# Side-chain replacements in a minibinder against a plasmid pRiA4b ORF-3-like protein

The starting design is a 64-residue, three-helix minibinder modelled against a plasmid pRiA4b ORF-3-like protein.

Target sequence: MGRVFKFRIELEGSNPKIWREFLVPSDITFYRLHHIVQIVMGWENYHLYEFTIDSYRIGQQFEDDGFNGPHEVIDSQRIKIGDVLKTKGQKLHYLYDFGDYWEHSLSLEMIIEDLAIPFPVCCAGELSCPPEDVGGLPGFYDFLRIMGKPKHSEYKEFKEWVKSKLVAIEGKYDPKKFHMEKVNWVLF

Starting design: NDLDKVFKIIFERLDDVDPADFFDVMLEVFDEYLPPDESEKFKSYFKSLKEIIKEVKKREKEEQ

Predicted starting complex, target first:
Amino acid sequence: MGRVFKFRIELEGSNPKIWREFLVPSDITFYRLHHIVQIVMGWENYHLYEFTIDSYRIGQQFEDDGFNGPHEVIDSQRIKIGDVLKTKGQKLHYLYDFGDYWEHSLSLEMIIEDLAIPFPVCCAGELSCPPEDVGGLPGFYDFLRIMGKPKHSEYKEFKEWVKSKLVAIEGKYDPKKFHMEKVNWVLF
Amino acid sequence: NDLDKVFKIIFERLDDVDPADFFDVMLEVFDEYLPPDESEKFKSYFKSLKEIIKEVKKREKEEQ
């Protein structure tokens, strides 16, 4: 009875590319999509976010303080993705963390009719998400470089830092691993 | 949270396991740490996820 969207999401500027493919019901809100993206990528939802499509901004509404234009920010809780996304190949931009500035592209890869899914499903992906608050792509690649050099003067500090950030995996960070089954467990 | 504890155990075991064996390792942890009815529920759900992914891949090929 349902319609399913298949998305591809890529972390902009990453090389090799950090990406995922996942399925969602088309009748979810952008608010729900935000939370699904957080899980699928591996982010921890500590920061603000914003979707952008065709110059429209979709995210969290705040009182006008110059941060969000009052009539240009659409409340993500009140707009469904299927009301905005209609055509295979449409793309939107997803910004997470206005300080570390994690930019993602989402591409609507497929619209699947006559398929009902009770929960979002991650279908594919490569590489680990950068650690939360690591300092954007520059900080991430410095982190990876230093963690590859156990004798580096900053190695112990980064190792202890990542241990505090990645409690669920006891601070064990492997940039090459993507555990799709773990993601699907959380989505369930 | 009992599910959080199961997740931590799965993570510990998956670090040394080839990706091809991840599903079987998860099933073992479900059987070991969950009541039989809950274990069967989650096993059935994950088998359904595999079938959904397979169906989507089939439809992708048909569109090409």
């Amino acid at each position: 009875m349902g319609r399913v969207f298949k998305f591809r999401i890529e972390l902009e500027g990453s090389n090799p590319k950090i990406w995922r493919e996942f399925l969602v019901p088309s009748d979810i809100t952008f608010y729900r999509l935000h939370h699904i993206v957080q899980i699928v990528m591996g982010w921890e939802n500590y920061h603000l976010y914003e979707f952008t499509i065709d110059s429209y901004r979709i995210g969290q509404q705040f009182e006008d303080d110059g941060f969000n234009g009052p009539h240009e920010v659409i409340d993500s809780q009140r707009i469904k993705i299927g009301d905005v996304l209609k055509t295979k190949g449409q793309k939107l931009h997803y910004l997470y963390d206005f300080g570390d500035y994690w930019e993602h592209s989402l591409s609507l890869e497929m619209i699947i009719e006559d398929l009902a899914i009770p929960f979002p499903v991650c279908c594919a992906g490569e590489l680990s998400c950068p650690p939360e608050d690591v300092g954007g792509l520059p900080g991430f690649y410095d982190f990876l470089r230093i963690m590859g050099k156990p004798k580096h003067s900053e190695y112990k500090e980064f190792k202890e830092w990542v241990k505090s950030k990645l409690v669920a995996i006891e601070g064990k960070y492997d940039p090459k691993k993507f555990h799709m089954e773990k993601v699907n467990w959380v989505l369930f | 949270n009992d599910l959080d504890k199961v997740f931590k155990i799965i993570f510990e075991r998956l670090d040394d396991v080839d990706p091809a064996d991840f599903f079987d390792v998860m099933l073992e942890v479900f059987d070991e740490y969950l009541p039989p009815d809950e274990s069967e529920k989650f096993k059935s759900y994950f088998k359904s996820l595999k079938e959904i992914i397979k169906e989507v891949k089939k439809r992708e090929k048909e569109e090409q």

Binder helices 1 and 2 gather around target Glu181, Lys182 and Trp185. Helix 3 runs from target Phe188 across Val121 and Leu23, ending in salt bridges to target Lys6 and Lys88.

All structures are predicted, and every effect on binding is judged from a model's assessment of the interface, not measured. Each round makes replacements in the baseline, the best binder design so far.

## Round 1: Y45S, L49V

In helix 3, Tyr45 lies against target Phe119 and Phe188, and Leu49 against Val121 and Asn184. Shortening both leaves predicted binding about level, and the baseline stands. Ser45 keeps target Phe188 while Val49 picks up Phe119, suggesting that smaller side chains can cover this patch.

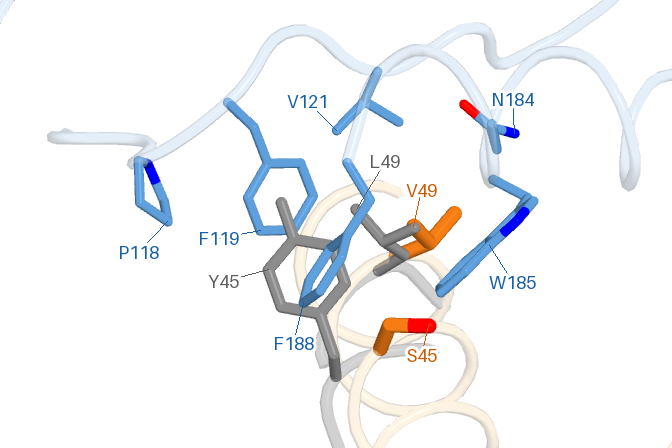
Y45S and L49V near target Phe119, Val121 and Phe188, with old side chains gray, new ones orange and target residues blue. Throughout, dashed lines are the polar contacts of just the one model drawn; the description keeps to bonds found in a majority of the models.

## Round 2: K8E, I53A

Lys8 in helix 1 has no persistent target contact, whereas Ile53 in helix 3 covers target Val121 and Cys123. The variant underperforms in silico and is dropped. Glu8 grazes the like-charged target Glu170 and Ala53 loses both partners, so repulsion or lost hydrophobic packing could be responsible.

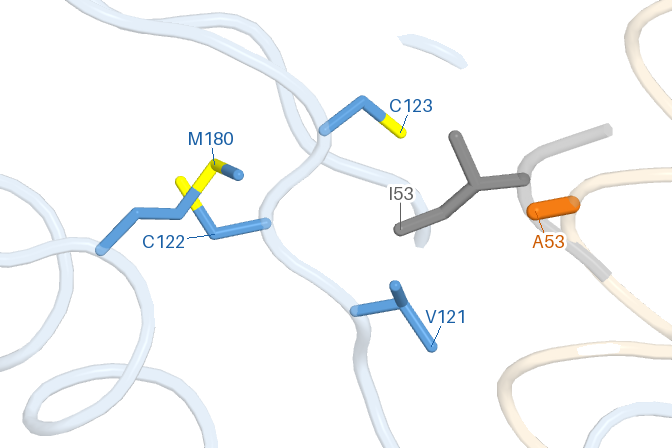
I53A beside target Val121 and Cys123.

## Round 3: Y45S, E55V, R59L

Tyr45 touches target Phe119 and Phe188, Glu55 has no regular partner, and Arg59 rests on target Ile112 while hydrogen-bonding to the Glu113 backbone. Together the replacements are expected to hurt badly and are discarded. No reliable pose emerges. Ser45 is tolerated in round 1, which casts suspicion on the others, particularly as leucine's side chain cannot hydrogen-bond.

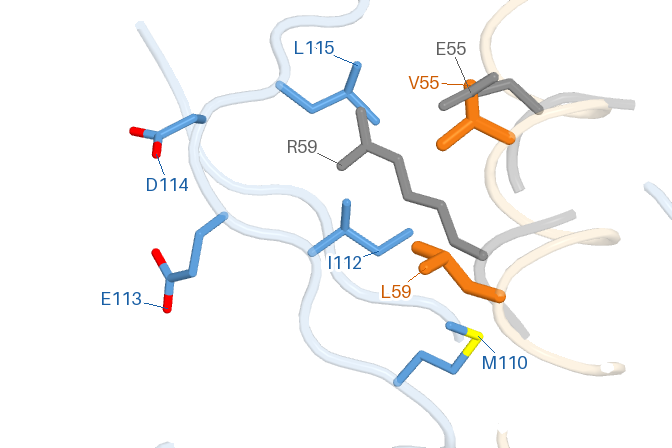
R59L and E55V near target Ile112, Glu113 and Leu115.

## Round 4: F42D, E63I

At opposite ends of helix 3, Phe42 contacts target Phe188 and Glu63 pairs with target Lys88. This is a far poorer predicted binder, so the baseline stays. Its placement is uncertain, but it plausibly suffers from swapping an aromatic contact for a charge, losing a salt bridge, or both.

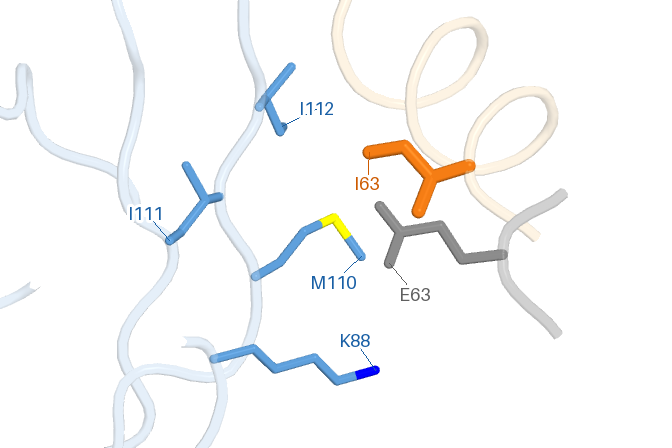
E63I beside target Lys88 and Met110.

## Round 5: F42A, I53H, E63I

The same two positions change along with Ile53, the partner of target Val121 and Cys123. The result scores below the baseline and is set aside. With no dependable pose and three contacting residues altered, the cause cannot be isolated.

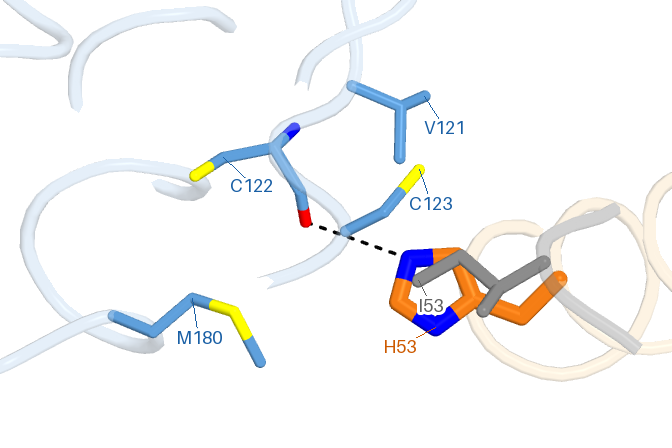
I53H beside target Val121 and Cys123.

## Round 6: V6A, K41I, Y45H

Binder Val6 touches target Trp185, Lys41 has no stable contact, and Tyr45 meets target Phe119 and Phe188. Little difference is expected, and the baseline is retained. Ala6 loses the tryptophan, Ile41 gains nothing, and His45 keeps both phenylalanines, so tyrosine appears dispensable here.

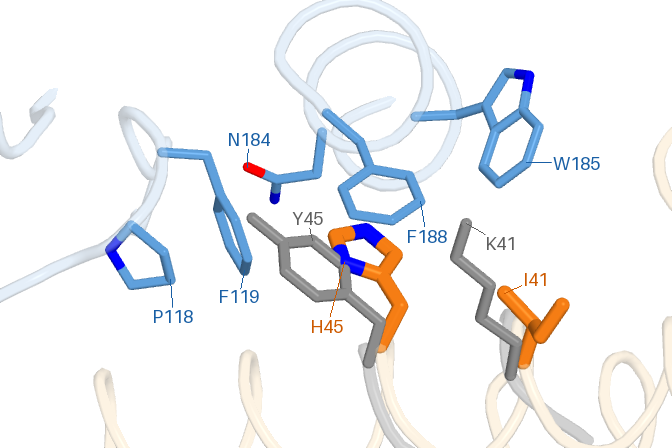
Y45H and K41I near target Phe119 and Phe188.

## Round 7: F30W, Y45R, I53N

Phe30 in helix 2 leans on target Trp185, Tyr45 on Phe119 and Phe188, and Ile53 on Val121 and Cys123. The combination scores far below the baseline and is abandoned. The model cannot place it confidently; extra bulk and polar groups at hydrophobic contacts are possible causes.

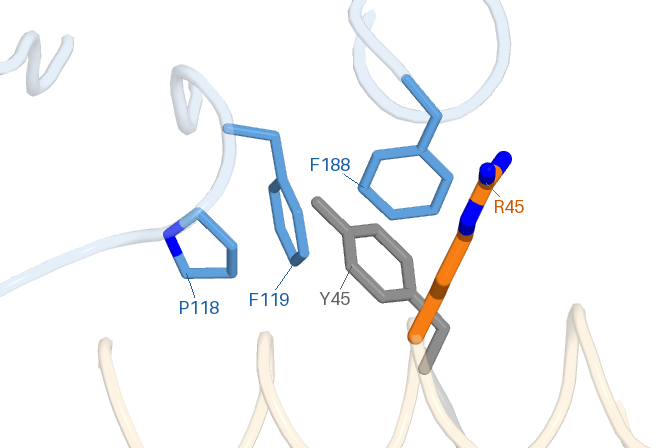
Y45R beside target Phe119 and Phe188.

## Round 8: F7W, F22N

Phe7 in helix 1 contacts target Lys182 and Trp185, and Phe22 in helix 2 contacts Glu181. The pair outperforms in silico and becomes the baseline. Trp7 keeps both partners and adds target Glu181, which Asn22 only brushes, while binder Lys8 gains a salt bridge to target Glu170. The larger ring may cover this short target helix better, though neither replacement is tested alone.

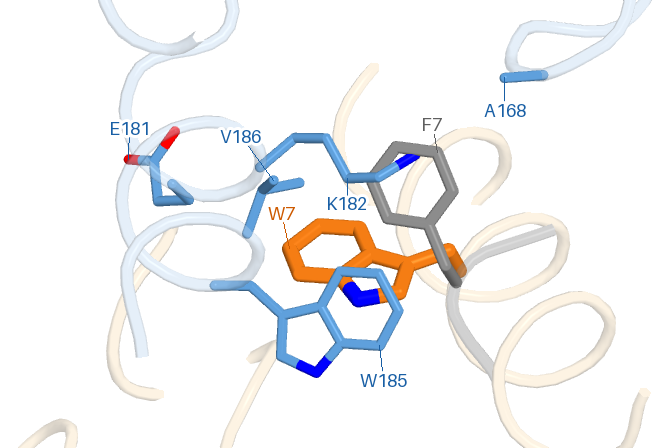
F7W beside target Glu181, Lys182 and Trp185.

## Round 9: Y45S, S48A, K57R

Tyr45 now touches target Phe119, Phe188 and Asn184, hydrogen-bonding to the last one's backbone. Ser48 skims target Phe119, and Lys57 has no lasting partner. These replacements are expected to help, and all are carried forward.

Ser45 retains both phenylalanines and Ala48 still skims Phe119. Arg57 forms a salt bridge with target Glu21 and a hydrogen bond to the Cys123 backbone, despite sitting near the positive target Lys6. These bonds may explain the gain, as may alanine's preference for helices.

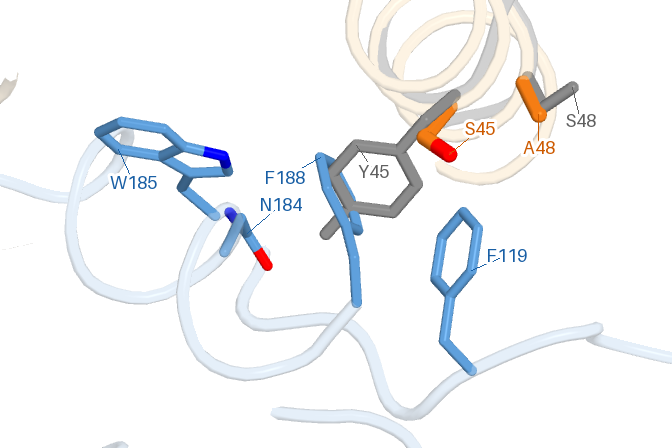
Y45S and S48A near target Phe119, Asn184 and Phe188.

## Round 10: W7F, F30K, R57W

Trp7 contacts target His179, Lys182 and Trp185, Phe30 also meets Trp185, and Arg57 bonds to target Glu21 and Cys123. The variant underperforms severely in silico and is not kept. No trustworthy pose results. Shrinking the ring, putting a charge beside target Trp185 and removing arginine's bonds could each contribute.

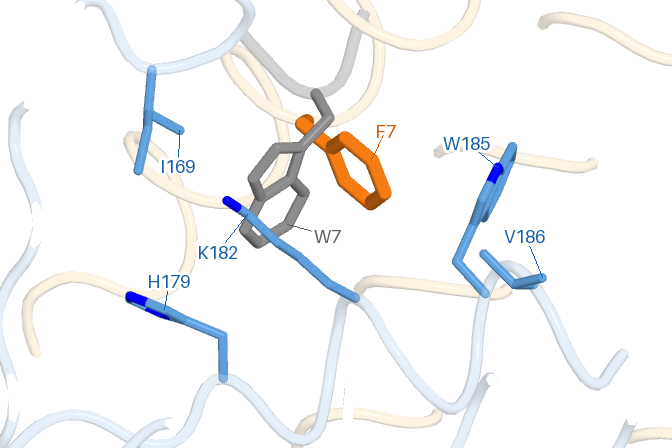
W7F beside target His179, Lys182 and Trp185.

## Round 11: S45A, I52F

Ser45 sits by target Phe119 and Phe188, and Ile52, midway along helix 3, by Ile117, Pro118 and Val121. The outcome is a much poorer predicted binder, which is discarded. Phe52 trades target Pro118 for Leu23 and Leu115, but Ala45 loses Phe119, and binder Phe46 and Leu49 lose Phe188. The bulky ring may shift the helix, sacrificing packing farther along.

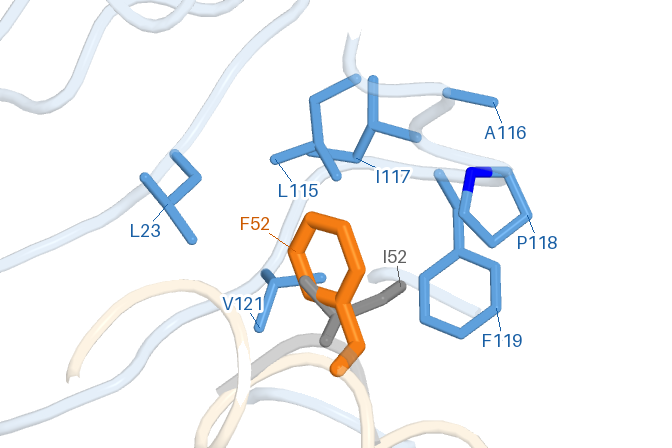
I52F among target Leu23, Leu115, Ile117 and Val121.

## Round 12: N22Y, E60L

Asn22 lightly touches target Glu181, while Glu60 in helix 3 pairs with target Lys6 and rests on Met110. Replacing both is expected to hurt greatly, leaving the baseline unchanged. The pose is unreliable, but leucine cannot form the salt bridge. Since the starting design accommodates an aromatic residue at 22, position 60 seems the likelier cause.

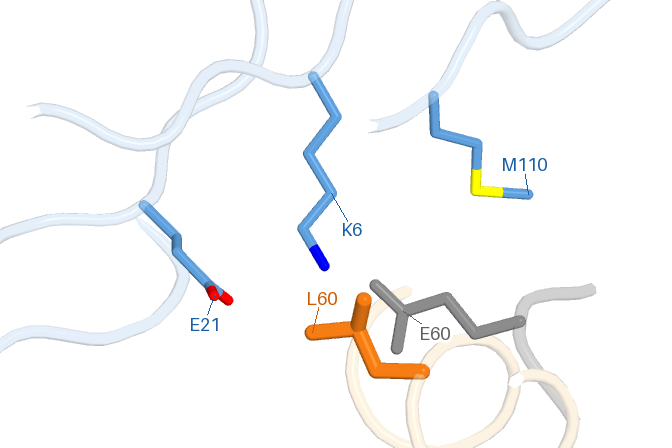
E60L near target Lys6, Glu21 and Met110, overlaid on the baseline pose.

## Round 13: L3M, V56E, R59N

Leu3 in helix 1 contacts target Trp185 and Val186. Val56 covers target Leu23 and Ile112, and Arg59 reaches from Ile112 to the Glu113 and Asp114 backbone. The variant scores far lower and is dropped. It has no convincing pose; glutamate probably suits the hydrophobic patch poorly, and asparagine may be too short to replace arginine.

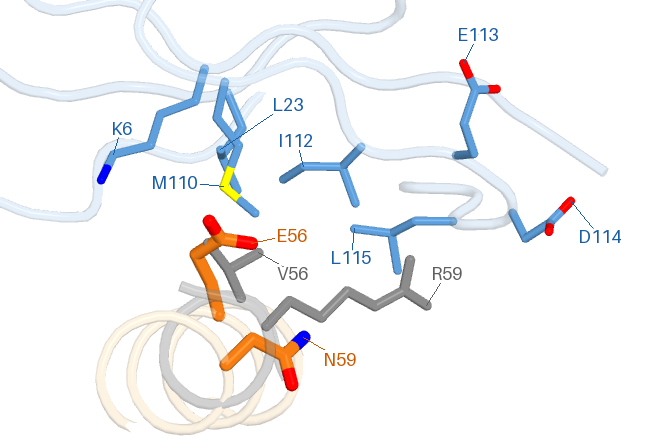
V56E and R59N near target Leu23, Ile112 and Glu113, overlaid on the baseline pose.

## Round 14: E12A, I52K

Glu12 in helix 1 has no consistent partner, and Ile52 lies on target Ile117, Pro118 and Val121. In silico this pair underperforms by a wide margin and goes no further. Its placement is unresolved, though a long, charged lysine would plausibly fit badly among those nonpolar residues.

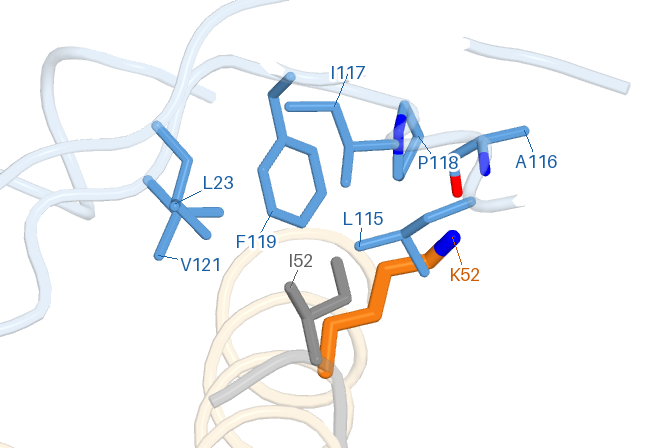
I52K near target Ile117, Pro118 and Val121, overlaid on the baseline pose.

## Round 15: E55M, E60Y

Glu55 just reaches target Leu115, and Glu60 engages target Lys6 and Met110. The variant is a poorer predicted binder, and the baseline holds. Met55 settles against Leu115 and Tyr60 keeps Met110, but the salt bridge to Lys6 disappears, as does that between binder Lys8 and target Glu170. Added packing apparently fails to repay the lost charge pairs.

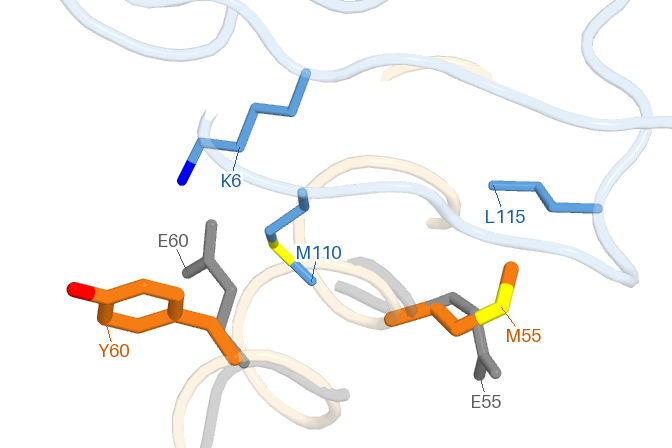
E60Y and E55M near target Lys6, Met110 and Leu115.

## Round 16: L49V, I52A

Leu49 contacts target Val121, Asn184 and Phe188, one helical turn from Ile52 on Ile117, Pro118 and Val121. The smaller pair scores above the baseline and is adopted. Val49 keeps its partners and adds target Phe119, Ala52 only grazes the surface, and binder Met26 gains target Trp185. Less bulk may let the helix seat better, consistent with rounds 11 and 14.

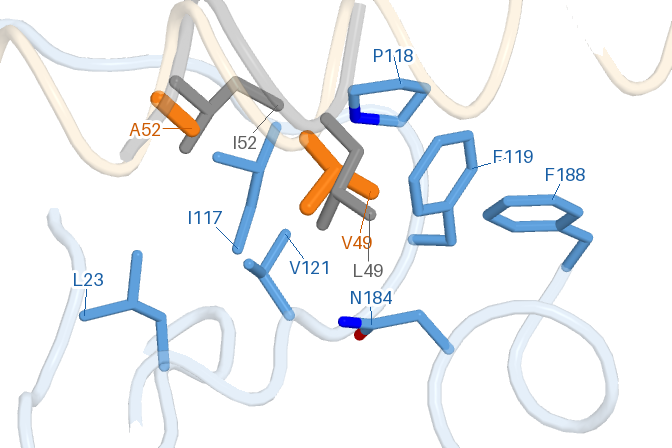
L49V and I52A near target Ile117, Phe119, Val121 and Phe188.

## The final design

The best design overall, from round 16, carries F7W, F22N, Y45S, S48A, L49V, I52A and K57R. It is a far better predicted binder than the start, with a confidently modelled interface.

Final design: NDLDKVWKIIFERLDDVDPADNFDVMLEVFDEYLPPDESEKFKSSFKAVKEAIKEVRKREKEEQ

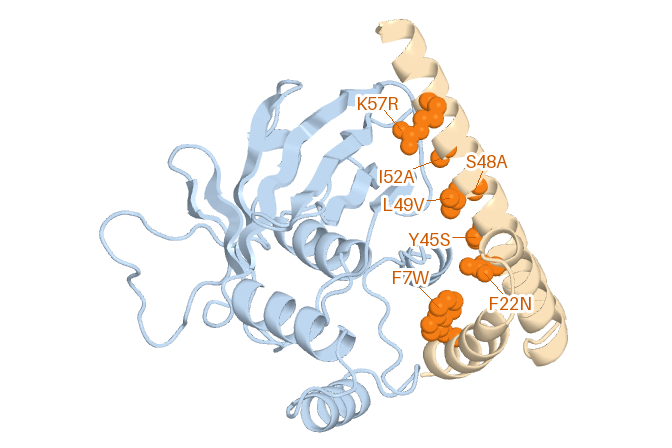
The final complex, with the target pale blue, the binder pale orange and side chains that differ from the start as orange spheres.

## What this target wants from a binder

Because replacements come in groups, single-position preferences are inferences. The predictions favor hydrophobic cover for target Trp185, supplied by binder Leu3, Val6, Met26, Phe30, Phe42 and Phe46, with tryptophan at 7 beside target His179 and Lys182.

Along helix 3, they favor small side chains at 45, 49 and 52, facing the target surface from Ile117 to Val121 and Phe188. Branched hydrophobic residues follow, with binder Ile53 on target Val121 and Cys123, and Val56 on Leu23 and Ile112.

The end of that helix calls for charged partners: binder Arg57 for target Glu21, Arg59 for the Glu113 and Asp114 backbone, Glu60 for Lys6, and Glu63 for Lys88. The predictions argue against extra bulk at 52, charged or polar residues at 30, 42, 53 and 56, and trading these salt bridges and hydrogen bonds for hydrophobic contact.